# Interface variants of a minibinder against a phage-related protein

The target is a phage-related protein from Enterobacteriaceae.

Target sequence: MKERGMIFNAEMVRAILDGRKTQTRRPVKFPLIDKNMGCELAGNELAGELAAHNYWNSPYGKPGDRIWVRETFRVHSRATDVATLVYRASVRNSWTEQTHRVPVAVCNTPATPEKWTPSIHMPRWASRITLEITGVRVERLKRLPEFELSALSASTQLLNPTPKQRE

Starting minibinder: GLPPSIELDRESIRAMLKKRGLDHLNIDDYKFYQVDLDDEEYYFMAAGKDFFYIDPDGKIIPVIGASTIEEAIKALQ

The predicted pose of the binder on its target:
């Protein structure tokens, strides 16, 4: 099982939390480089590998791998045992929905109540959203027909309960 | 206010990529930007509408949901 961080903007974060987003798509230019042979790998060849459950050359990894979501956050407060975090994507939601608590022992970021930490600086312990890859496939991009680009889509499953599920 | 950004020229791109072990990339396939935020320099790579942050160690991290340099900068903030 491999875990990678990816930066999501606020709209994508809200879509995940609202249950509206179960797939993550990114364009992939072909050819790729086959990791085993070192030669070029075309999109139809990768599609054939994925259909045979061969994920050796998958840029997303394989089913069972995880993505942790990097987003803009800040440490709101530090109590004796827990630190309370808030996230820019959820500032207009209820206090329960916009906060996440972590053990203070793992929170090595000081509380800066009015200064946001950029998503690129988010440590793994601060991430409230972990996605599990459930499938990977190649799709042609129909919005850019003048380019031979394909989308690589990862179907995902949210591993953490949402704030609404905890209320 | 967004932080200022500048599209890099070829010489600046090659120097930035070489420092990060990415000098094998075909720079003609991408656009590259420098963004100054809080006295730090951040570098982005664009493949059409897809944006990526390039960290100092040469990791290329996707910025999901951004289709312009302005949106990529906002996703950091």

All structures and binding effects described here are computed, and none has been measured.

## Strand 4 and the C-terminal helix

The first mutant makes the changes P62->K, I64->K and I73->K in the starting design. On binder strand 4, P62 and I64 form backbone hydrogen bonds with target I7, and I64 also bonds to target N9 and rests against target I7 and F8. Binder I73, in helix 2, has no stable contact. The mutant is predicted to bind more loosely than the start, which remains the template, meaning the best design so far. It cannot be placed reliably on the target, so contacts do not explain the loss.

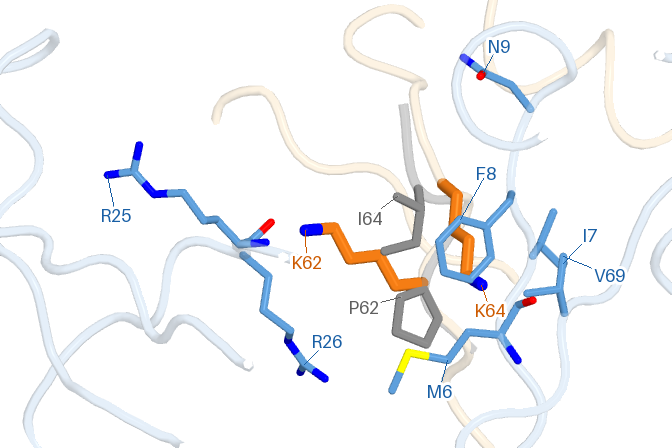
I64->K and P62->K overlaid on the starting pose near target I7, F8 and R26, with old side chains gray, new ones orange and target residues blue. The close-ups each come from a single predicted structure, whose polar contacts are dashed; the text goes by what most predictions agree on, which may be fewer bonds.

The next mutant combines H24->D, S67->K and L76->V. Binder H24 and S67 are loop residues without lasting contacts, while L76, in the C-terminal helix 2, touches target I120 and hydrogen-bonds through its backbone to target T72 and S119. Put simply, this binder is expected to stick far more tightly, and it becomes the template. V76 gives up T72, keeps S119 and I120, and adds target I7. Binder Y53 also reaches I7, and binder D29 forms a salt bridge with target K29. Since D24 and K67 make no stable contact, a better fit of the compact valine is a plausible cause, although no change is isolated.

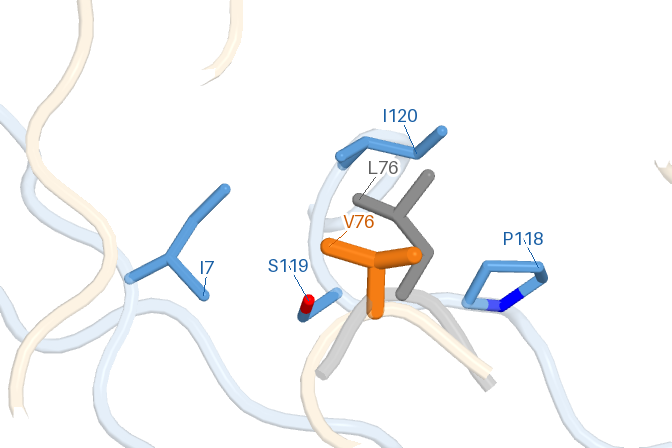
L76->V beside target I7, P118, S119 and I120.

V63->L lengthens a strand 4 side chain that lies against target I7. Computed affinity declines relative to the template. L63 still meets I7, but binder Y53 and V76 no longer do, and V76 loses its backbone bond to target S119. Leucine, which branches farther from the backbone, may disturb the cluster around I7.

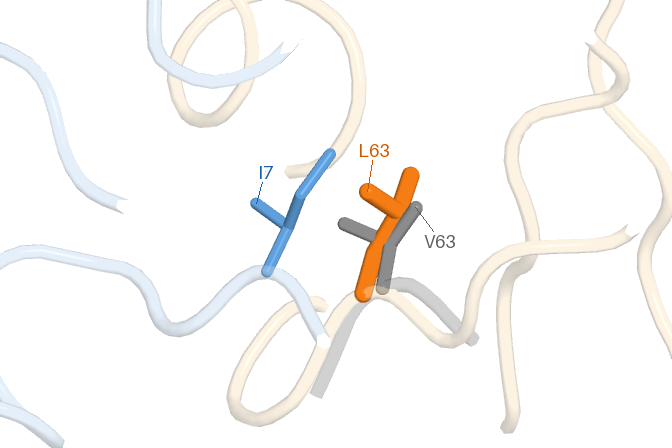
V63->L beside target I7.

V63->I alters the same contact with target I7. In the model it shifts binding favorably, and it is carried forward. I63 holds I7, while the side chains of binder Y53 and I64 lose touch with it, so the contacts alone do not explain the gain. Isoleucine may add nonpolar surface while keeping the beta branching that suits a strand, which leucine lacks.

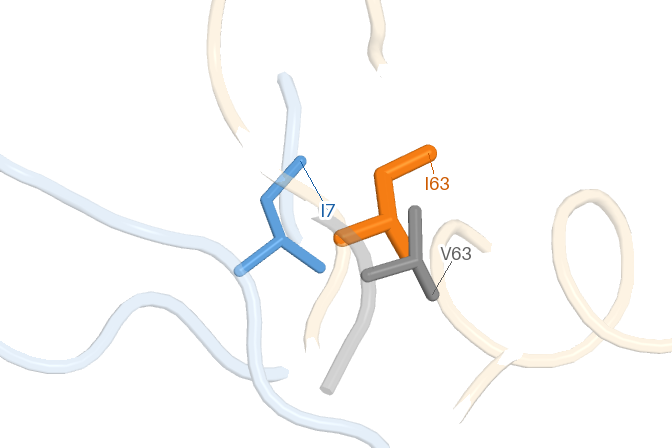
V63->I beside target I7.

I64->S puts a small polar residue where strand 4 leans on target F8 and T24 and pairs with the backbone of target I7 and N9. The predicted interaction suffers greatly, and the template stands. S64 keeps the backbone bonds and F8 but loses T24. Elsewhere, binder D50 trades target P27 for a salt bridge with target R25, and binder Y30 and D29 reach target P27 and F147, respectively. Backbone pairing apparently needs support from a substantial nonpolar side chain here.

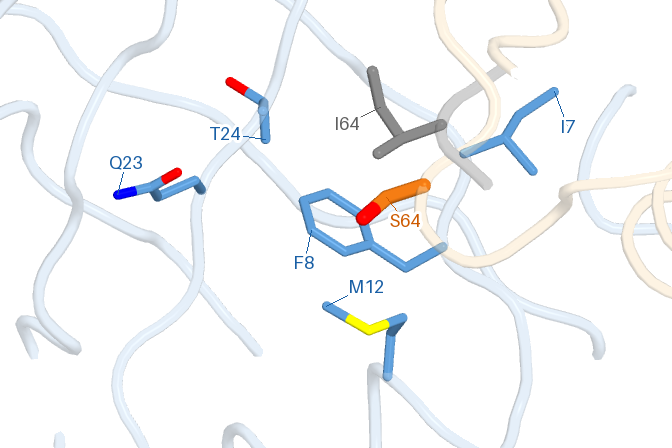
I64->S among target I7, F8, M12 and T24.

D50->P, G65->D and A75->E are made together. Binder D50, on strand 3, touches target P27, and the backbone of loop residue G65 hydrogen-bonds to target N9. Binder A75, in helix 2, sits against N9 and bonds through its backbone to target S119. Against the target, the set makes for a far worse predicted binder and is dropped. No dependable pose emerges. Proline in a strand, or acidic side chains crowding N9, could be responsible.

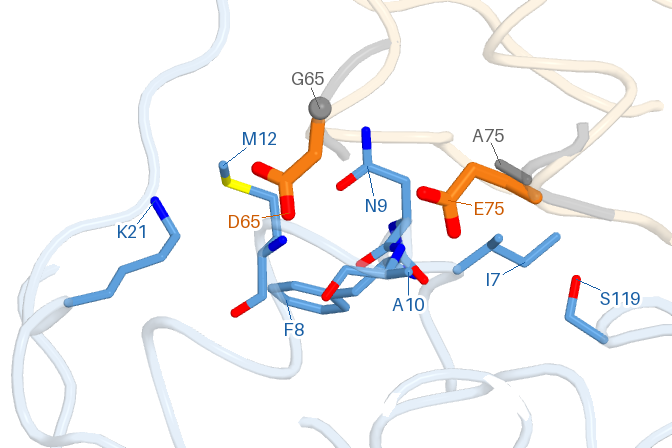
A75->E and G65->D overlaid on the template's pose near target N9, M12 and S119.

A75->K alone replaces the alanine that meets target N9 and S119. Binding is predicted to be far looser, so alanine stays. The model finds no convincing placement for the mutant. A likely reading is that the space beside N9 accepts a methyl group but not a long, charged chain.

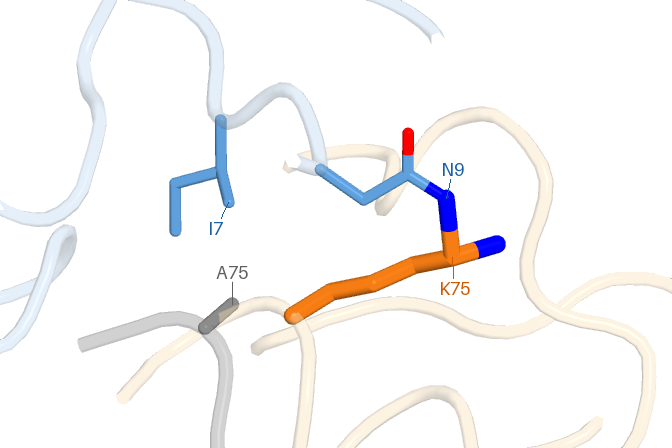
A75->K beside target I7 and N9.

P62->E changes a strand 4 residue that now touches target M6 as well as pairing with the backbone of target I7. The binder is expected to stick much less tightly, and proline is retained. Yet E62 keeps those contacts and adds salt bridges to target R4 and R26, while binder I61 reaches target R70 and binder I64 reaches M6. The contacts do not account for the decline. Proline's rigidity may be worth more than ion pairs that must compete with water.

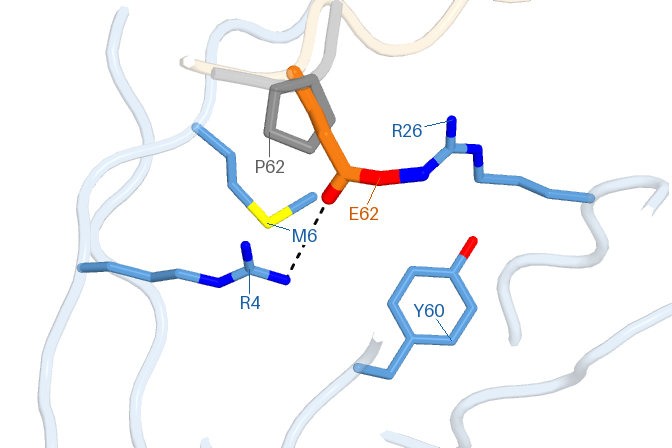
P62->E near target R4, M6, R26 and Y60.

V76->F introduces an aromatic ring where helix 2 meets target I7 and I120 and bonds to the backbone of target S119. In silico, affinity falls steeply, leaving the template as it is. F76 keeps only I120, although binder I64 regains side-chain contact with I7. The ring is probably too bulky to let the helix end settle against S119, consistent with the earlier gain when valine replaces leucine.

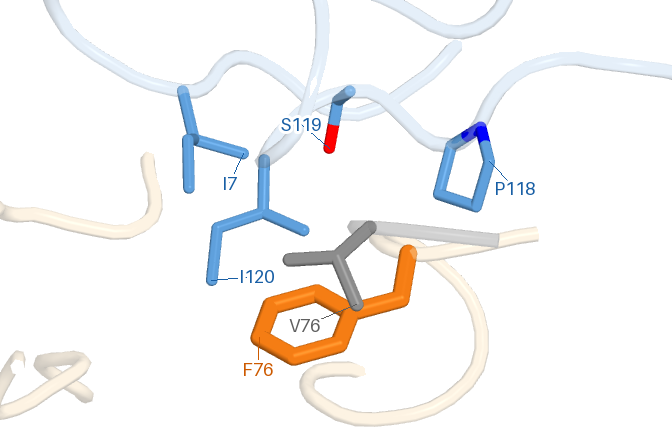
V76->F beside target I7, P118, S119 and I120.

## The target loop from P118 to H121

Y42->I removes a tyrosine on binder strand 2 that lies against target I120 and H121 and hydrogen-bonds to H121. Placed in the template, it shifts predicted binding favorably and is kept. I42 touches only I120, and binder E40 now supplies a hydrogen bond to H121. Binder Y53 regains target I7, while binder F52 loses target R26. The smaller, strand-favoring side chain may cover I120 while leaving H121 accessible to E40.

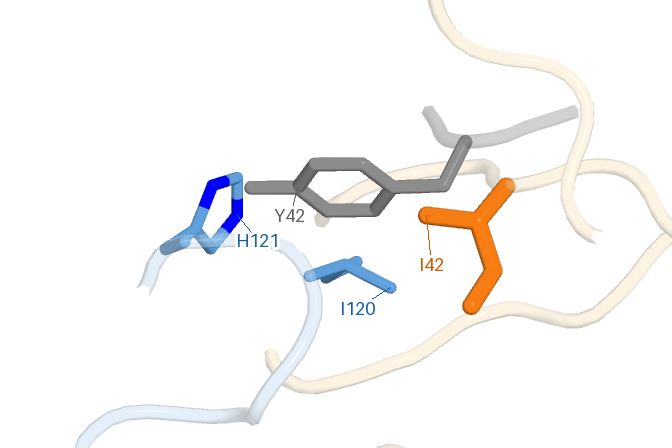
Y42->I beside target I120 and H121.

Another mutant carries L37->M, I64->V and V76->Y. Binder L37, on strand 1, touches target P118, and binder V76 engages target S119 and I120. Binder I64 now rests on target F8, M12 and T24 while maintaining its backbone pairing. The modelled interaction suffers severely, and none of the changes is kept. With no reliable pose, the cause is uncertain, but tyrosine at 76 may repeat the crowding inferred for phenylalanine.

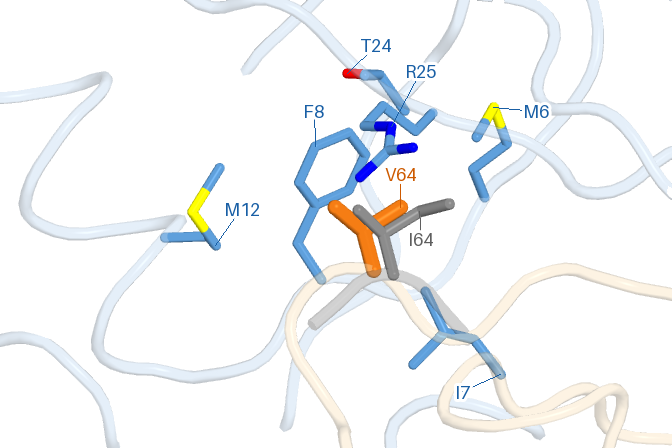
I64->V among target I7, F8, M12 and T24.

## The surface around target N9 and the interface rim

K49->Y, I63->M and G65->R are combined. Binder K49 is a loop residue with no persistent contact, I63 lies against target I7, and the G65 backbone bonds to target N9. The result is a much worse binder by prediction, and the template is unchanged. The mutant has no well-defined position on the target. Methionine gives up beta branching and arginine adds bulk where there was no side chain, but their effects cannot be separated from each other or from that of Y49.

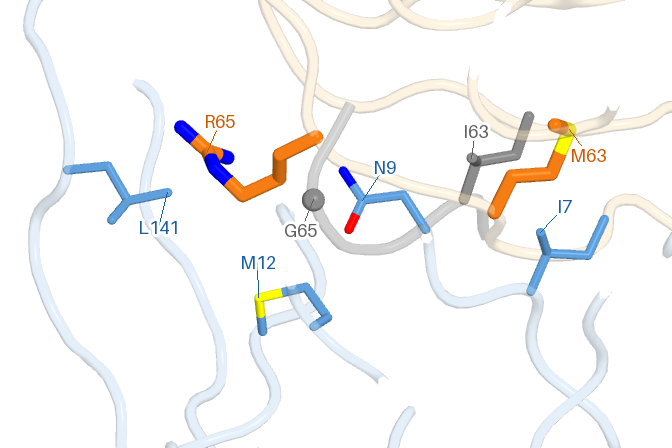
G65->R and I63->M overlaid on the template's pose near target I7, N9 and M12.

I64->K, this time alone, replaces the strand 4 side chain that covers target F8, M12 and T24. Predicted binding is far looser, so isoleucine remains. No trustworthy pose is found. As with serine, nonpolar packing is presumably lost, and burying a charge beside phenylalanine and methionine would add a further cost.

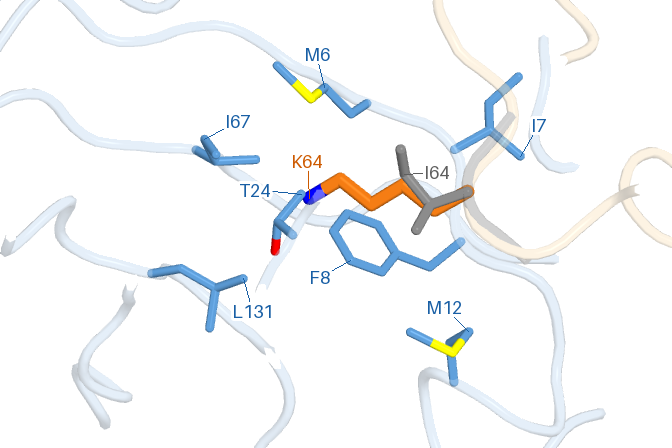
I64->K overlaid on the template's pose near target F8, M12 and T24.

G65->T adds a side chain to the binder loop residue whose backbone bonds to target N9. The mutant is expected to hold the target less tightly and is set aside. T65 keeps that bond and binder F52 recovers target R26, so no lost contact explains the result. Glycine may permit a backbone shape or a close approach that threonine resists.

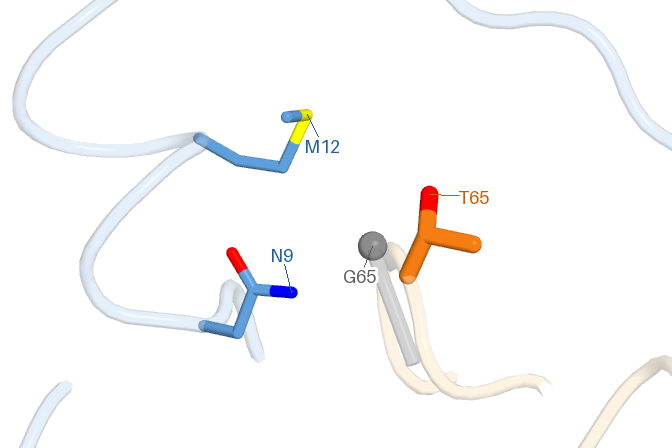
G65->T beside target N9 and M12.

E40->S, G65->Y and V76->H come together. Binder E40, on strand 2, hydrogen-bonds to target H121, G65 bonds to target N9, and V76 meets target S119 and I120. Computed affinity drops sharply, and the template stands. The model cannot settle on a bound arrangement. Rings at 65 and 76 fit the earlier signs of limited room, and shortening E40 may also contribute.

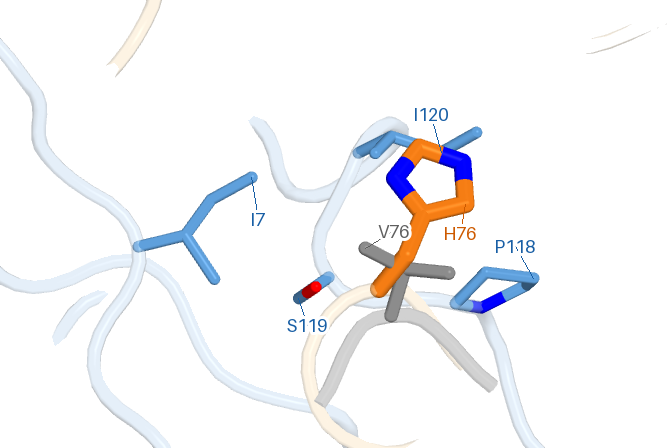
V76->H overlaid on the template's pose near target I7, S119 and I120.

K49->D reverses the charge of a binder loop residue with no stable target contact. It leaves predicted binding about where it was, and the template keeps lysine. D49 likewise finds no lasting partner, suggesting that charge matters little here.

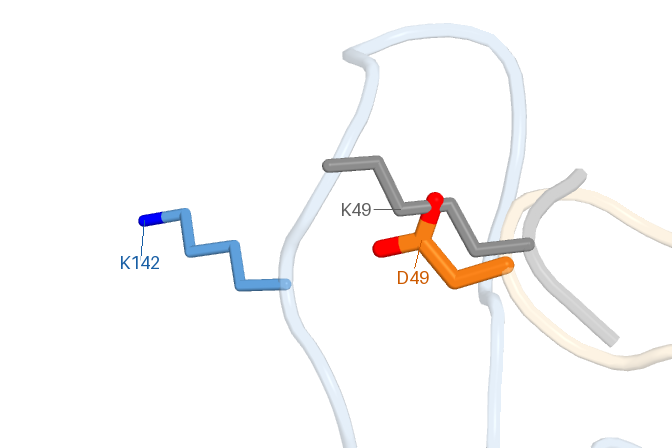
K49->D shown with target K142.

## The whole interface

The best design carries H24->D, Y42->I, V63->I, S67->K and L76->V. It is predicted to bind far better than the start, and its interface is modelled with confidence.

Final sequence: GLPPSIELDRESIRAMLKKRGLDDLNIDDYKFYQVDLDDEEIYFMAAGKDFFYIDPDGKIIPIIGAKTIEEAIKAVQ

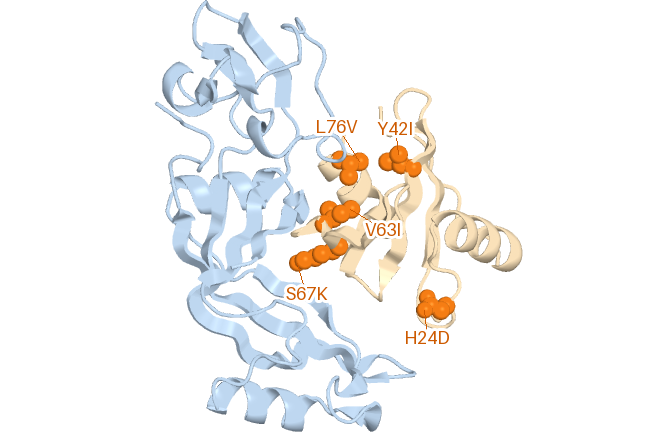
The final complex, with the target pale blue, the binder pale orange and side chains that differ from the start as orange spheres.

The predictions favor a binder strand that pairs with the backbone of target I7 and N9, supported by closely fitted nonpolar side chains. On the binder, they favor proline over glutamate at 62, isoleucine over valine over leucine at 63, and isoleucine at 64 to cover target F8, M12 and T24. Beside target N9, they favor the smallest residues, glycine at 65 and alanine at 75. Against the target loop from P118 to H121, they favor compact, branched side chains, valine at 76 and isoleucine at 42, with binder L37, E40 and Y53 completing the contact.

The predictions disfavor polar or charged residues at binder position 64, added bulk at 65 or 75, and aromatic rings at 76. They tolerate either charge at 49, and they do not reward new salt bridges that come at the expense of P62 or I64.